Student: The target is the molybdopterin synthase catalytic subunit: MNIMVIVQEADFDSAALLAALRERVGGQAGAIVTFVGYVRDFAPEQATETLYLDHYPGMCERELETIAATARERWDLAGTVIAHRVGALPRGAQIVFVAAASAHRGDAFRGCEYIIDALKTRAPFWKRETLAAGDSFWVEQRQSDADRTQSWDDPGTPTKEHP

The starting design is an 85-residue minibinder: MSLEEIVERFRERYADRVRVKDAFRDPNGYVAIYGVLVDEEKSGEETGNRFFAVFDDDGELVRFRLLPASSDYREVVAKVLRELR

The predicted pose of the binder on its target:
């Protein structure tokens, strides 16, 4: 199975993850689309010092594997990578790497985008912001993220380029 | 598995991470657990993040999701249960 899911505290090497996916899918992929998410400031004038990501081991991995399997089936992806960090992440740190490989670039783009949208609402990570000013608070799940994930179920949303 | 057995097994396994608020079985035999996530490093303080978990009749976890802020958990869970059929 060409699905790789990693949940860890340590940083990851995005280039190494991309290379490993490329090697594993070989000639089955004409395109790989990647996404890297980073810790950025919470808001203008509210600089973030640390983003703390909590999770429930086992539950996160299972949900991410389900998301990846759904994307693979929907867009006939040759392979996927999801690497997600947990723990205390300073401003500018990598949070998540997603890669989707496919014979066709349209499927690779759609698969990658779906995985990103789905993981933000279905994978049980929860966040605590600590601002440079010293305030610390747990971040609530946004309805807009849920709406984006649900939109993939709307009639007429893109599916794989062939039946 | 009975509702009570599923809830007790879930509570035992995840006691330091969650606080269960409600649990019920739907007409098709799925069990849903609703609760809040807790911060074990702050003496179990509730984080404001709400979740639901769905188990099949054999007690195997089939879904775990965080709920959007201000959402009605009964409506969200009902939608997910319909999709599982």
């Amino acid at each position: 199975m060409n699905i790789m899911v990693i949940v860890q505290e340590a940083d990851f090497d995005s280039a190494a993850l991309l290379a490993a996916l490329r090697e594993r899918v070989g000639g089955q992929a004409g395109a790989i689309v990647t996404f890297v998410g980073y810790v950025r400031d919470f808001a203008p004038e509210q600089a973030t010092e640390t983003l703390y990501l909590d999770h429930y081991p086992g539950m996160c991995e299972r949900e991410l594997e389900t998301i990846a399997a759904t994307a693979r089936e929907r867009w006939d992806l040759a392979g996927t990578v999801i690497a997600h960090r947990v723990g205390a992440l300073p401003r500018g740190a990598q949070i998540v790497f997603v890669a989707a490989a496919s014979a066709h670039r349209g499927d690779a783009f759609r698969g990658c985008e779906y995985i990103i949208d789905a993981l933000k609402t279905r994978a049980p990570f929860w966040k605590r912001e600590t601002l440079a000013a010293g305030d610390s608070f747990w971040v609530e799940q946004r309805q807009s993220d849920a709406d984006r994930t649900q939109s993939w179920d709307d009639p007429g949303t893109p599916t794989k380029e062939h039946p | 598995m009975s509702l009570e057995e599923i809830v007790e097994r879930f509570r035992e396994r995840y006691a330091d991470r969650v606080r269960v608020k409600d649990a019920f079985r739907d007409p098709n035999g799925y069990v849903a657990i609703y609760g809040v996530l807790v911060d074990e490093e702050k003496s179990g303080e509730e984080t404001g993040n709400r979740f639901f978990a769905v188990f099949d009749d054999d007690g195997e976890l089939v879904r775990f999701r965080l709920l959007p802020a201000s959402s009605d958990y009964r409506e969200v869970v009902a939608k997910v249960l319909r999709e599982l059929r």

What is the site like?

Tutor: The target presents exposed aromatics, Tyr56, Trp126 and Trp138, along with Met59 and charged residues such as Asp54, Glu63, Arg122 and Arg128. The binder meets them mainly with strands, loops and its first helix. All the structures here are computed models, and the binding outcomes are predictions drawn from them, not measurements.

Student: What does N49L+R65T do to the starting design?

Tutor: Predicted binding is reduced, so the start stays. Binder loop residue Asn49 hydrogen-bonds to the backbone of target Val139, which a leucine side chain cannot do, and strand residue Arg65 lies against target Arg122. The variant has no reliable modelled pose, so the responsible change is unclear.

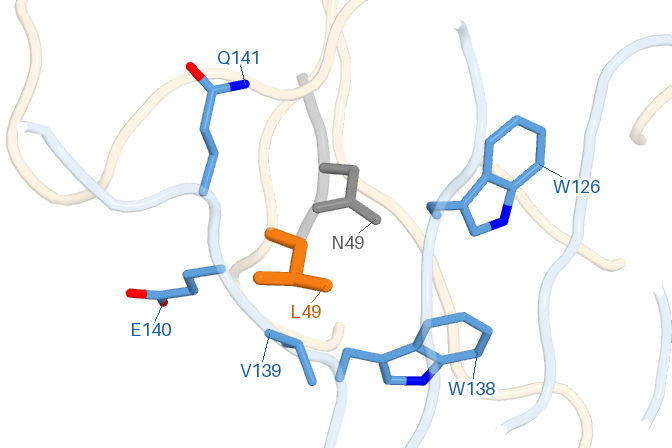
N49L near target Trp138, Val139 and Glu140, with the old side chain gray, the new one orange and target residues blue. Here and below, any dashes link polar atoms that lie close in one sampled model; the description keeps to bonds found in a majority of the models.

Student: And L37F+L61F?

Tutor: This reduces predicted binding and is dropped. Binder Leu37, on a strand, rests on target Trp126, while Leu61, in a loop, touches target Met59. Either larger ring might crowd the interface, but no convincing complex emerges to show it.

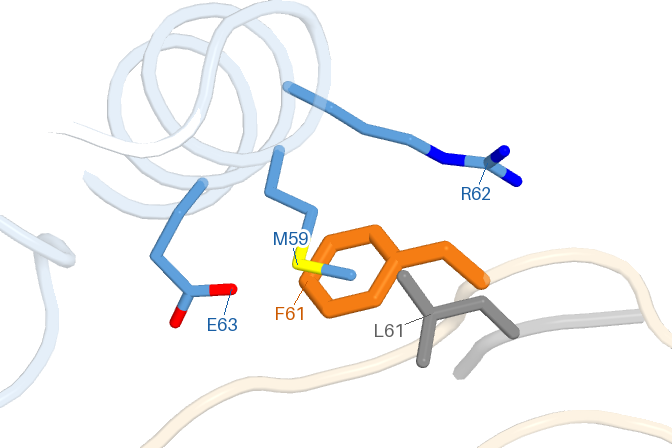
L61F beside target Met59, Arg62 and Glu63.

Student: What about L61F+L66Q?

Tutor: Predicted binding is improved, making this the best design so far. Binder Phe61 spreads across target Met59, Arg62 and Glu63, though the backbone hydrogen bond to Arg62 goes. On the binder's strand, Leu66 only grazed the target, whereas Gln66 pairs backbone to backbone with Thr121 and hydrogen-bonds to the backbone of Ala123 and Phe125. An amide suits such exposed polar groups, although both changes may contribute.

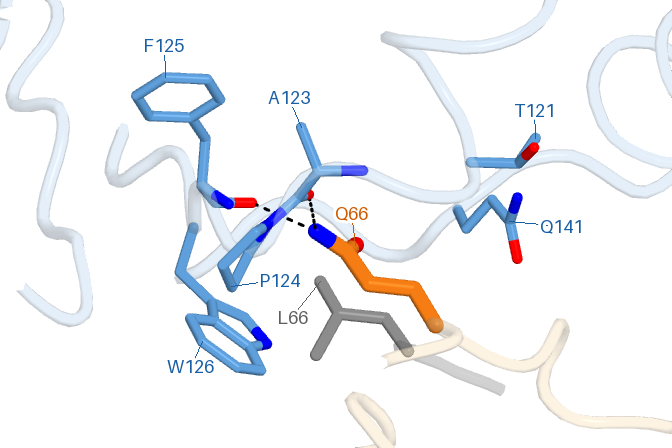
L66Q with target Thr121, Ala123 and Phe125.

Student: With those carried forward, how does F64M+R65K fare?

Tutor: Predicted binding is reduced, and neither is kept. Binder strand residue Phe64 nestles against target Ala123, Pro124 and Trp126, and Arg65 now forms a salt bridge with target Glu63. Lysine keeps the charge, so losing the flat ring is a plausible cause, but there is no trustworthy pose to check.

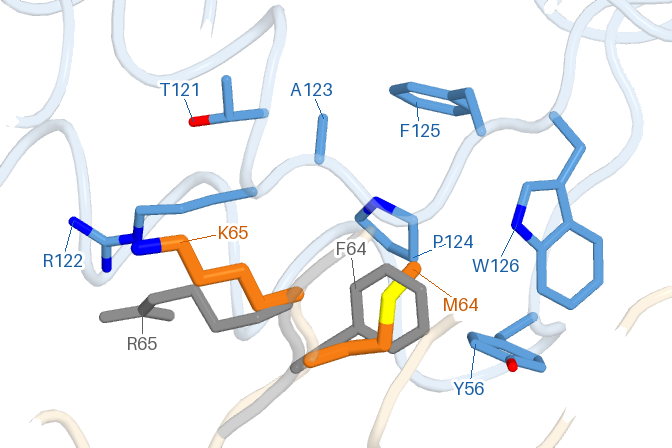
F64M+R65K near target Arg122, Pro124 and Trp126.

Student: What happens with F10H+F55L?

Tutor: Predicted binding is essentially unchanged, so the best design so far stands. In the binder's first helix, Phe10 had no lasting contact, while His10 touches and hydrogen-bonds to target Tyr56. On a binder strand, the smaller Leu55 largely gives up Phe55's contact with target Met59. Gain and loss may cancel.

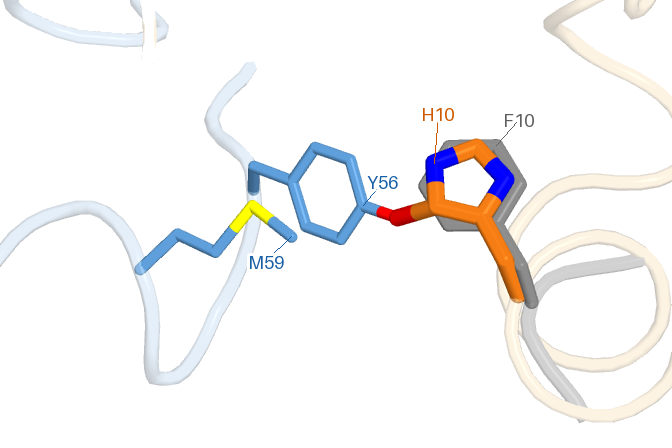
F10H near target Tyr56 and Met59.

Student: And L37F+R63F?

Tutor: Predicted binding is sharply reduced, with no dependable pose, and the pair is discarded. Binder Leu37 sits against target Trp126 and Trp138, whereas strand residue Arg63 only brushes target Glu63 and Thr66. Both variants containing Phe37 fare poorly, suggesting too little room by the tryptophans, though neither isolates it.

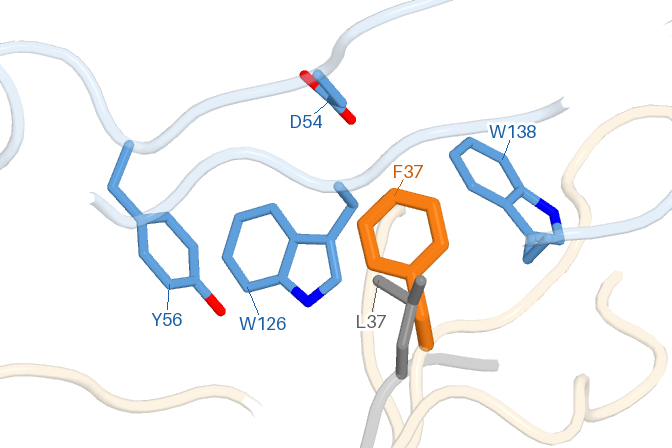
L37F beside target Trp126 and Trp138.

Student: What does L37A+G48P give?

Tutor: Predicted binding is greatly improved, and this becomes the best design so far. Binder Ala37 still touches target Trp126 but leaves Trp138. In a binder loop, Pro48 rests against target Glu140, replacing glycine's backbone hydrogen bond. Binder Tyr14 and Arg17 also gain hydrogen bonds to the target backbone from His55 to Pro57, while Asn49 loses its bond to Val139. A smaller side chain and a stiffer loop may together let the binder settle better.

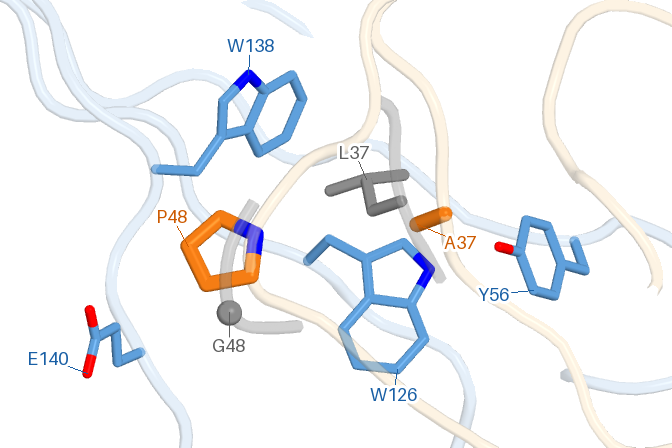
L37A+G48P with target Trp126, Trp138 and Glu140.

Student: From there, what about F61N+R63N?

Tutor: Predicted binding is heavily reduced, so both are left behind. Binder Phe61 covers target Met59 and Arg62, a job for which small, polar asparagine is poorly suited. That is only an inference: the pose is uncertain, and binder Arg63, despite its faint contact, has also been replaced.

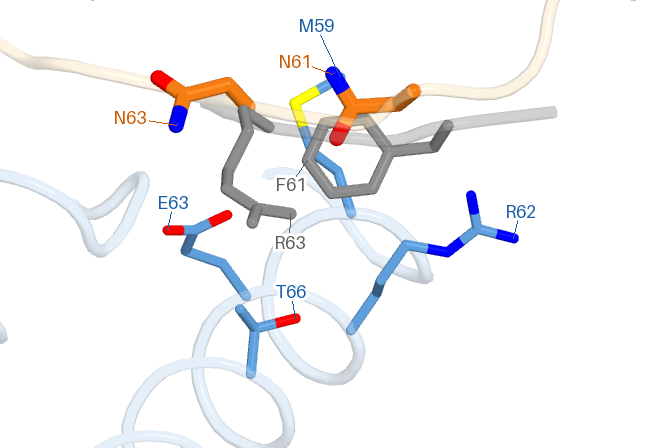
F61N+R63N near target Met59, Arg62, Glu63 and Thr66.

Student: How about R65E+P68K?

Tutor: It leaves predicted binding much reduced and is not adopted. Binder Glu65 might seem a match for target Arg122, but it hardly reaches it, and the salt bridge with target Glu63 is gone, possibly replaced by repulsion. In the binder's loop, Pro68 touched target Arg142 and Gln143. Lys68 keeps only Gln143, and its positive charge may be unwelcome near that arginine.

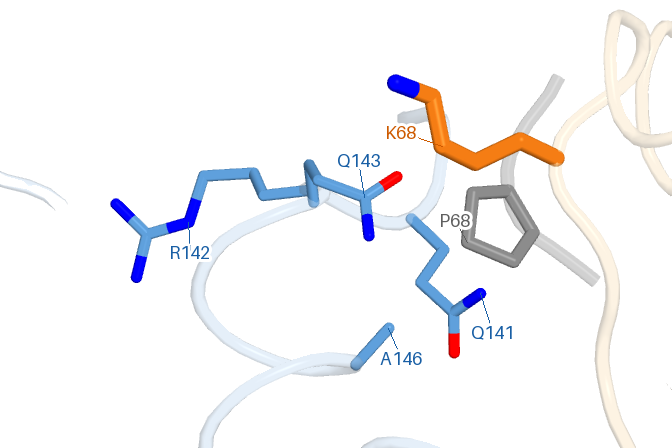
P68K near target Arg142 and Gln143.

Student: And P48G+E83L?

Tutor: Predicted binding is reduced, so Pro48 and Glu83 stay. Binder Gly48 scarcely meets target Glu140, where proline made firm contact. Leu83, in the binder's last helix, removes a negative charge near target Asp153, which ought to help if anything. The lost proline therefore seems the likelier cause.

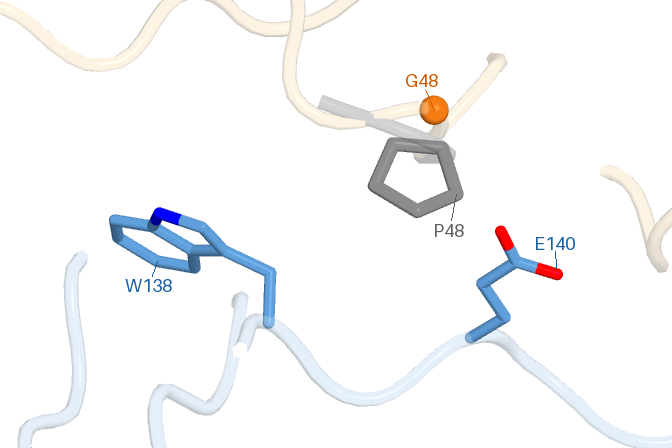
P48G beside target Trp138 and Glu140.

Student: What comes of F51A+V62K?

Tutor: Predicted binding is strongly reduced, and the variant is set aside. Binder strand residue Phe51 spans target Tyr56 and Trp126, but alanine touches only Trp126. Target Tyr56 also loses its contact with binder Val18 and its backbone hydrogen bond with Arg17. Binder position 62 only skims target Glu63 either way, so a hollowed-out aromatic cluster is the more likely explanation.

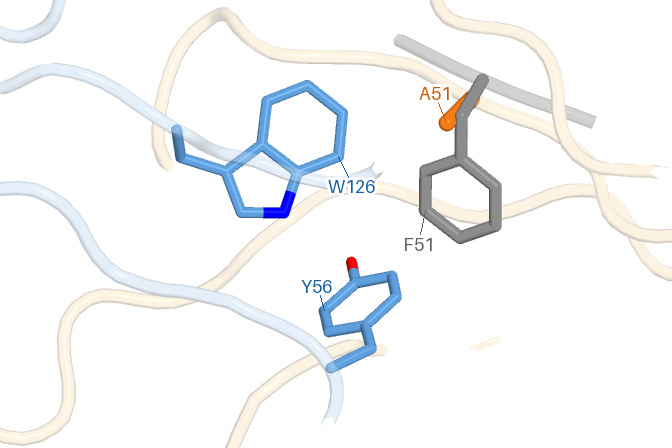
F51A with target Tyr56 and Trp126.

Student: What about V18A+P68M?

Tutor: Here predicted binding is improved, and both changes join the best design so far. On the binder's first strand, Ala18 touches target Tyr56 as valine did. Met68 extends proline's contact with target Arg142 and Gln143 to Gln141 and Ala146, and binder Asn49 regains its bond to target Val139. A long, uncharged side chain seems to suit that surface, though Ala18 may share the credit.

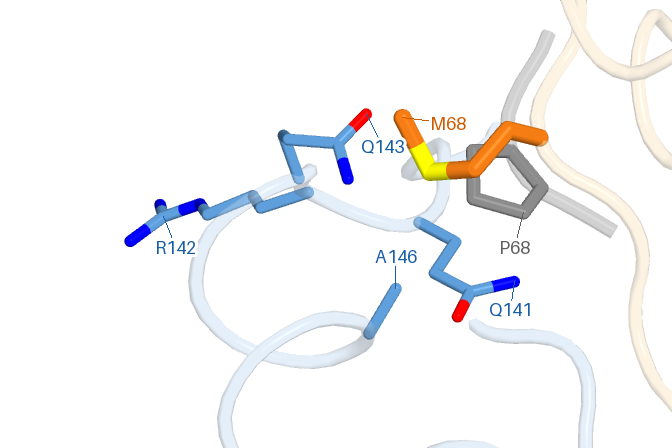
P68M along target Gln141, Arg142, Gln143 and Ala146.

Student: On that design, what does R17K+E45V do?

Tutor: Predicted binding is about the same, so neither is retained. In the binder's loop, Lys17 preserves arginine's salt bridge with target Asp54 and its hydrogen bonds with His55 and Tyr56, and also touches Pro57. Either long, positive side chain apparently serves. Binder strand position 45 makes no consistent contact before or after.

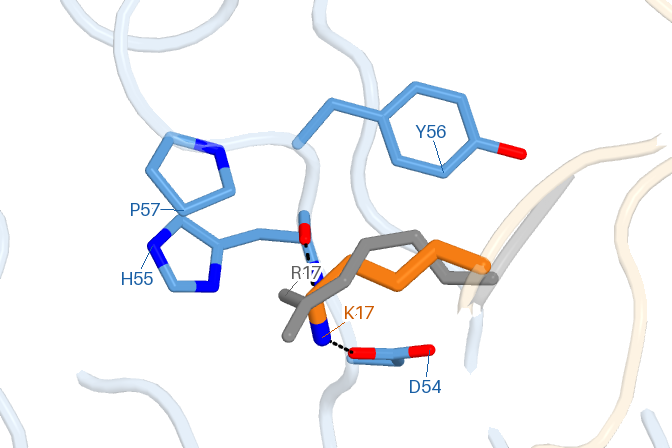
R17K with target Asp54, His55, Tyr56 and Pro57.

Student: And Y14V+R17Y?

Tutor: Predicted binding is severely reduced, no credible pose remains, and the best design so far holds. Binder helix residue Tyr14 lies on target Tyr56, Pro57 and Met59 and hydrogen-bonds to the Pro57 backbone. Valine lacks that reach and the hydroxyl, while Tyr17 cannot form the salt bridge with target Asp54. Either loss could matter.

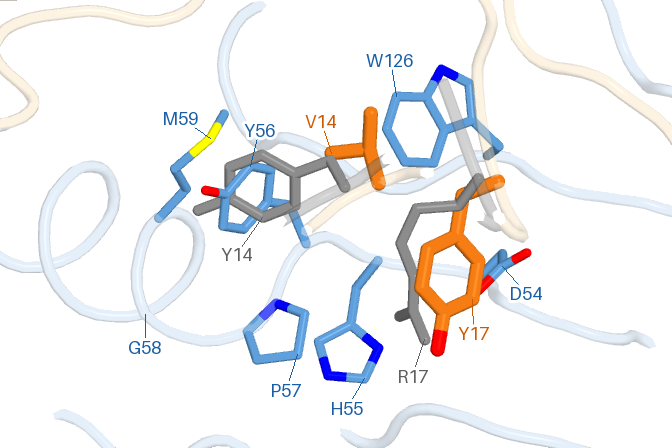
Y14V+R17Y near target Asp54, Tyr56, Pro57 and Met59.

Student: How does R65Q+E83Q fare?

Tutor: Predicted binding is effectively unchanged, so these are not carried forward. Binder Gln65 trades the salt bridge with target Glu63, and the like charge beside Arg122, for a hydrogen bond to the Thr121 backbone. Gln83 sheds the charge near target Asp153. However, binder Arg63 now approaches target Arg122, and Gln66 loses its bond to target Phe125, so the effects may balance.

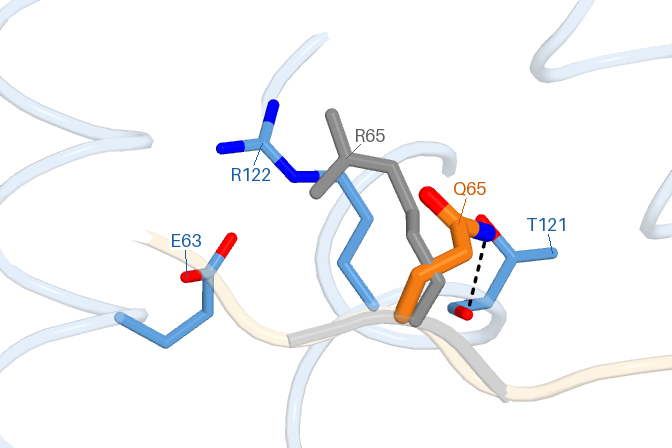
R65Q near target Glu63, Thr121 and Arg122.

Student: Which design is best overall?

Tutor: The one carrying V18A+L37A+G48P+L61F+L66Q+P68M. Its predicted binding is greatly improved over the start, and its modelled interface is confident: MSLEEIVERFRERYADRARVKDAFRDPNGYVAIYGVAVDEEKSGEETPNRFFAVFDDDGEFVRFRQLMASSDYREVVAKVLRELR

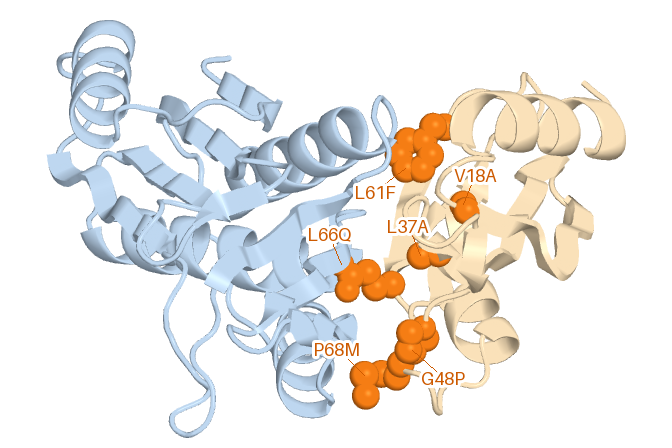
The final complex, with the target pale blue, the binder pale orange and side chains that differ from the start as orange spheres.

Student: So what does this target want from a binder?

Tutor: The predictions favor aromatic rings at binder positions 14, 51, 61 and 64, covering target Tyr56, Met59 and Trp126, with small residues at 18 and 37. They favor glutamine at 66 to bond with the target backbone around Ala123, proline at 48 against Glu140, and methionine at 68 along Gln141 to Ala146. Binder position 17 suits arginine or lysine opposite target Asp54, and 65 accepts arginine or glutamine. Binder Asp39 and Glu41 pair with target Arg128, and Lys79 with Asp153, though no variant tests them.

The predictions argue against a bulky ring at 37, stripping the central aromatics, removing the positive charge at 17, or combining an acid at 65 with lysine at 68. Because every variant pairs two changes, each single-position preference remains an inference.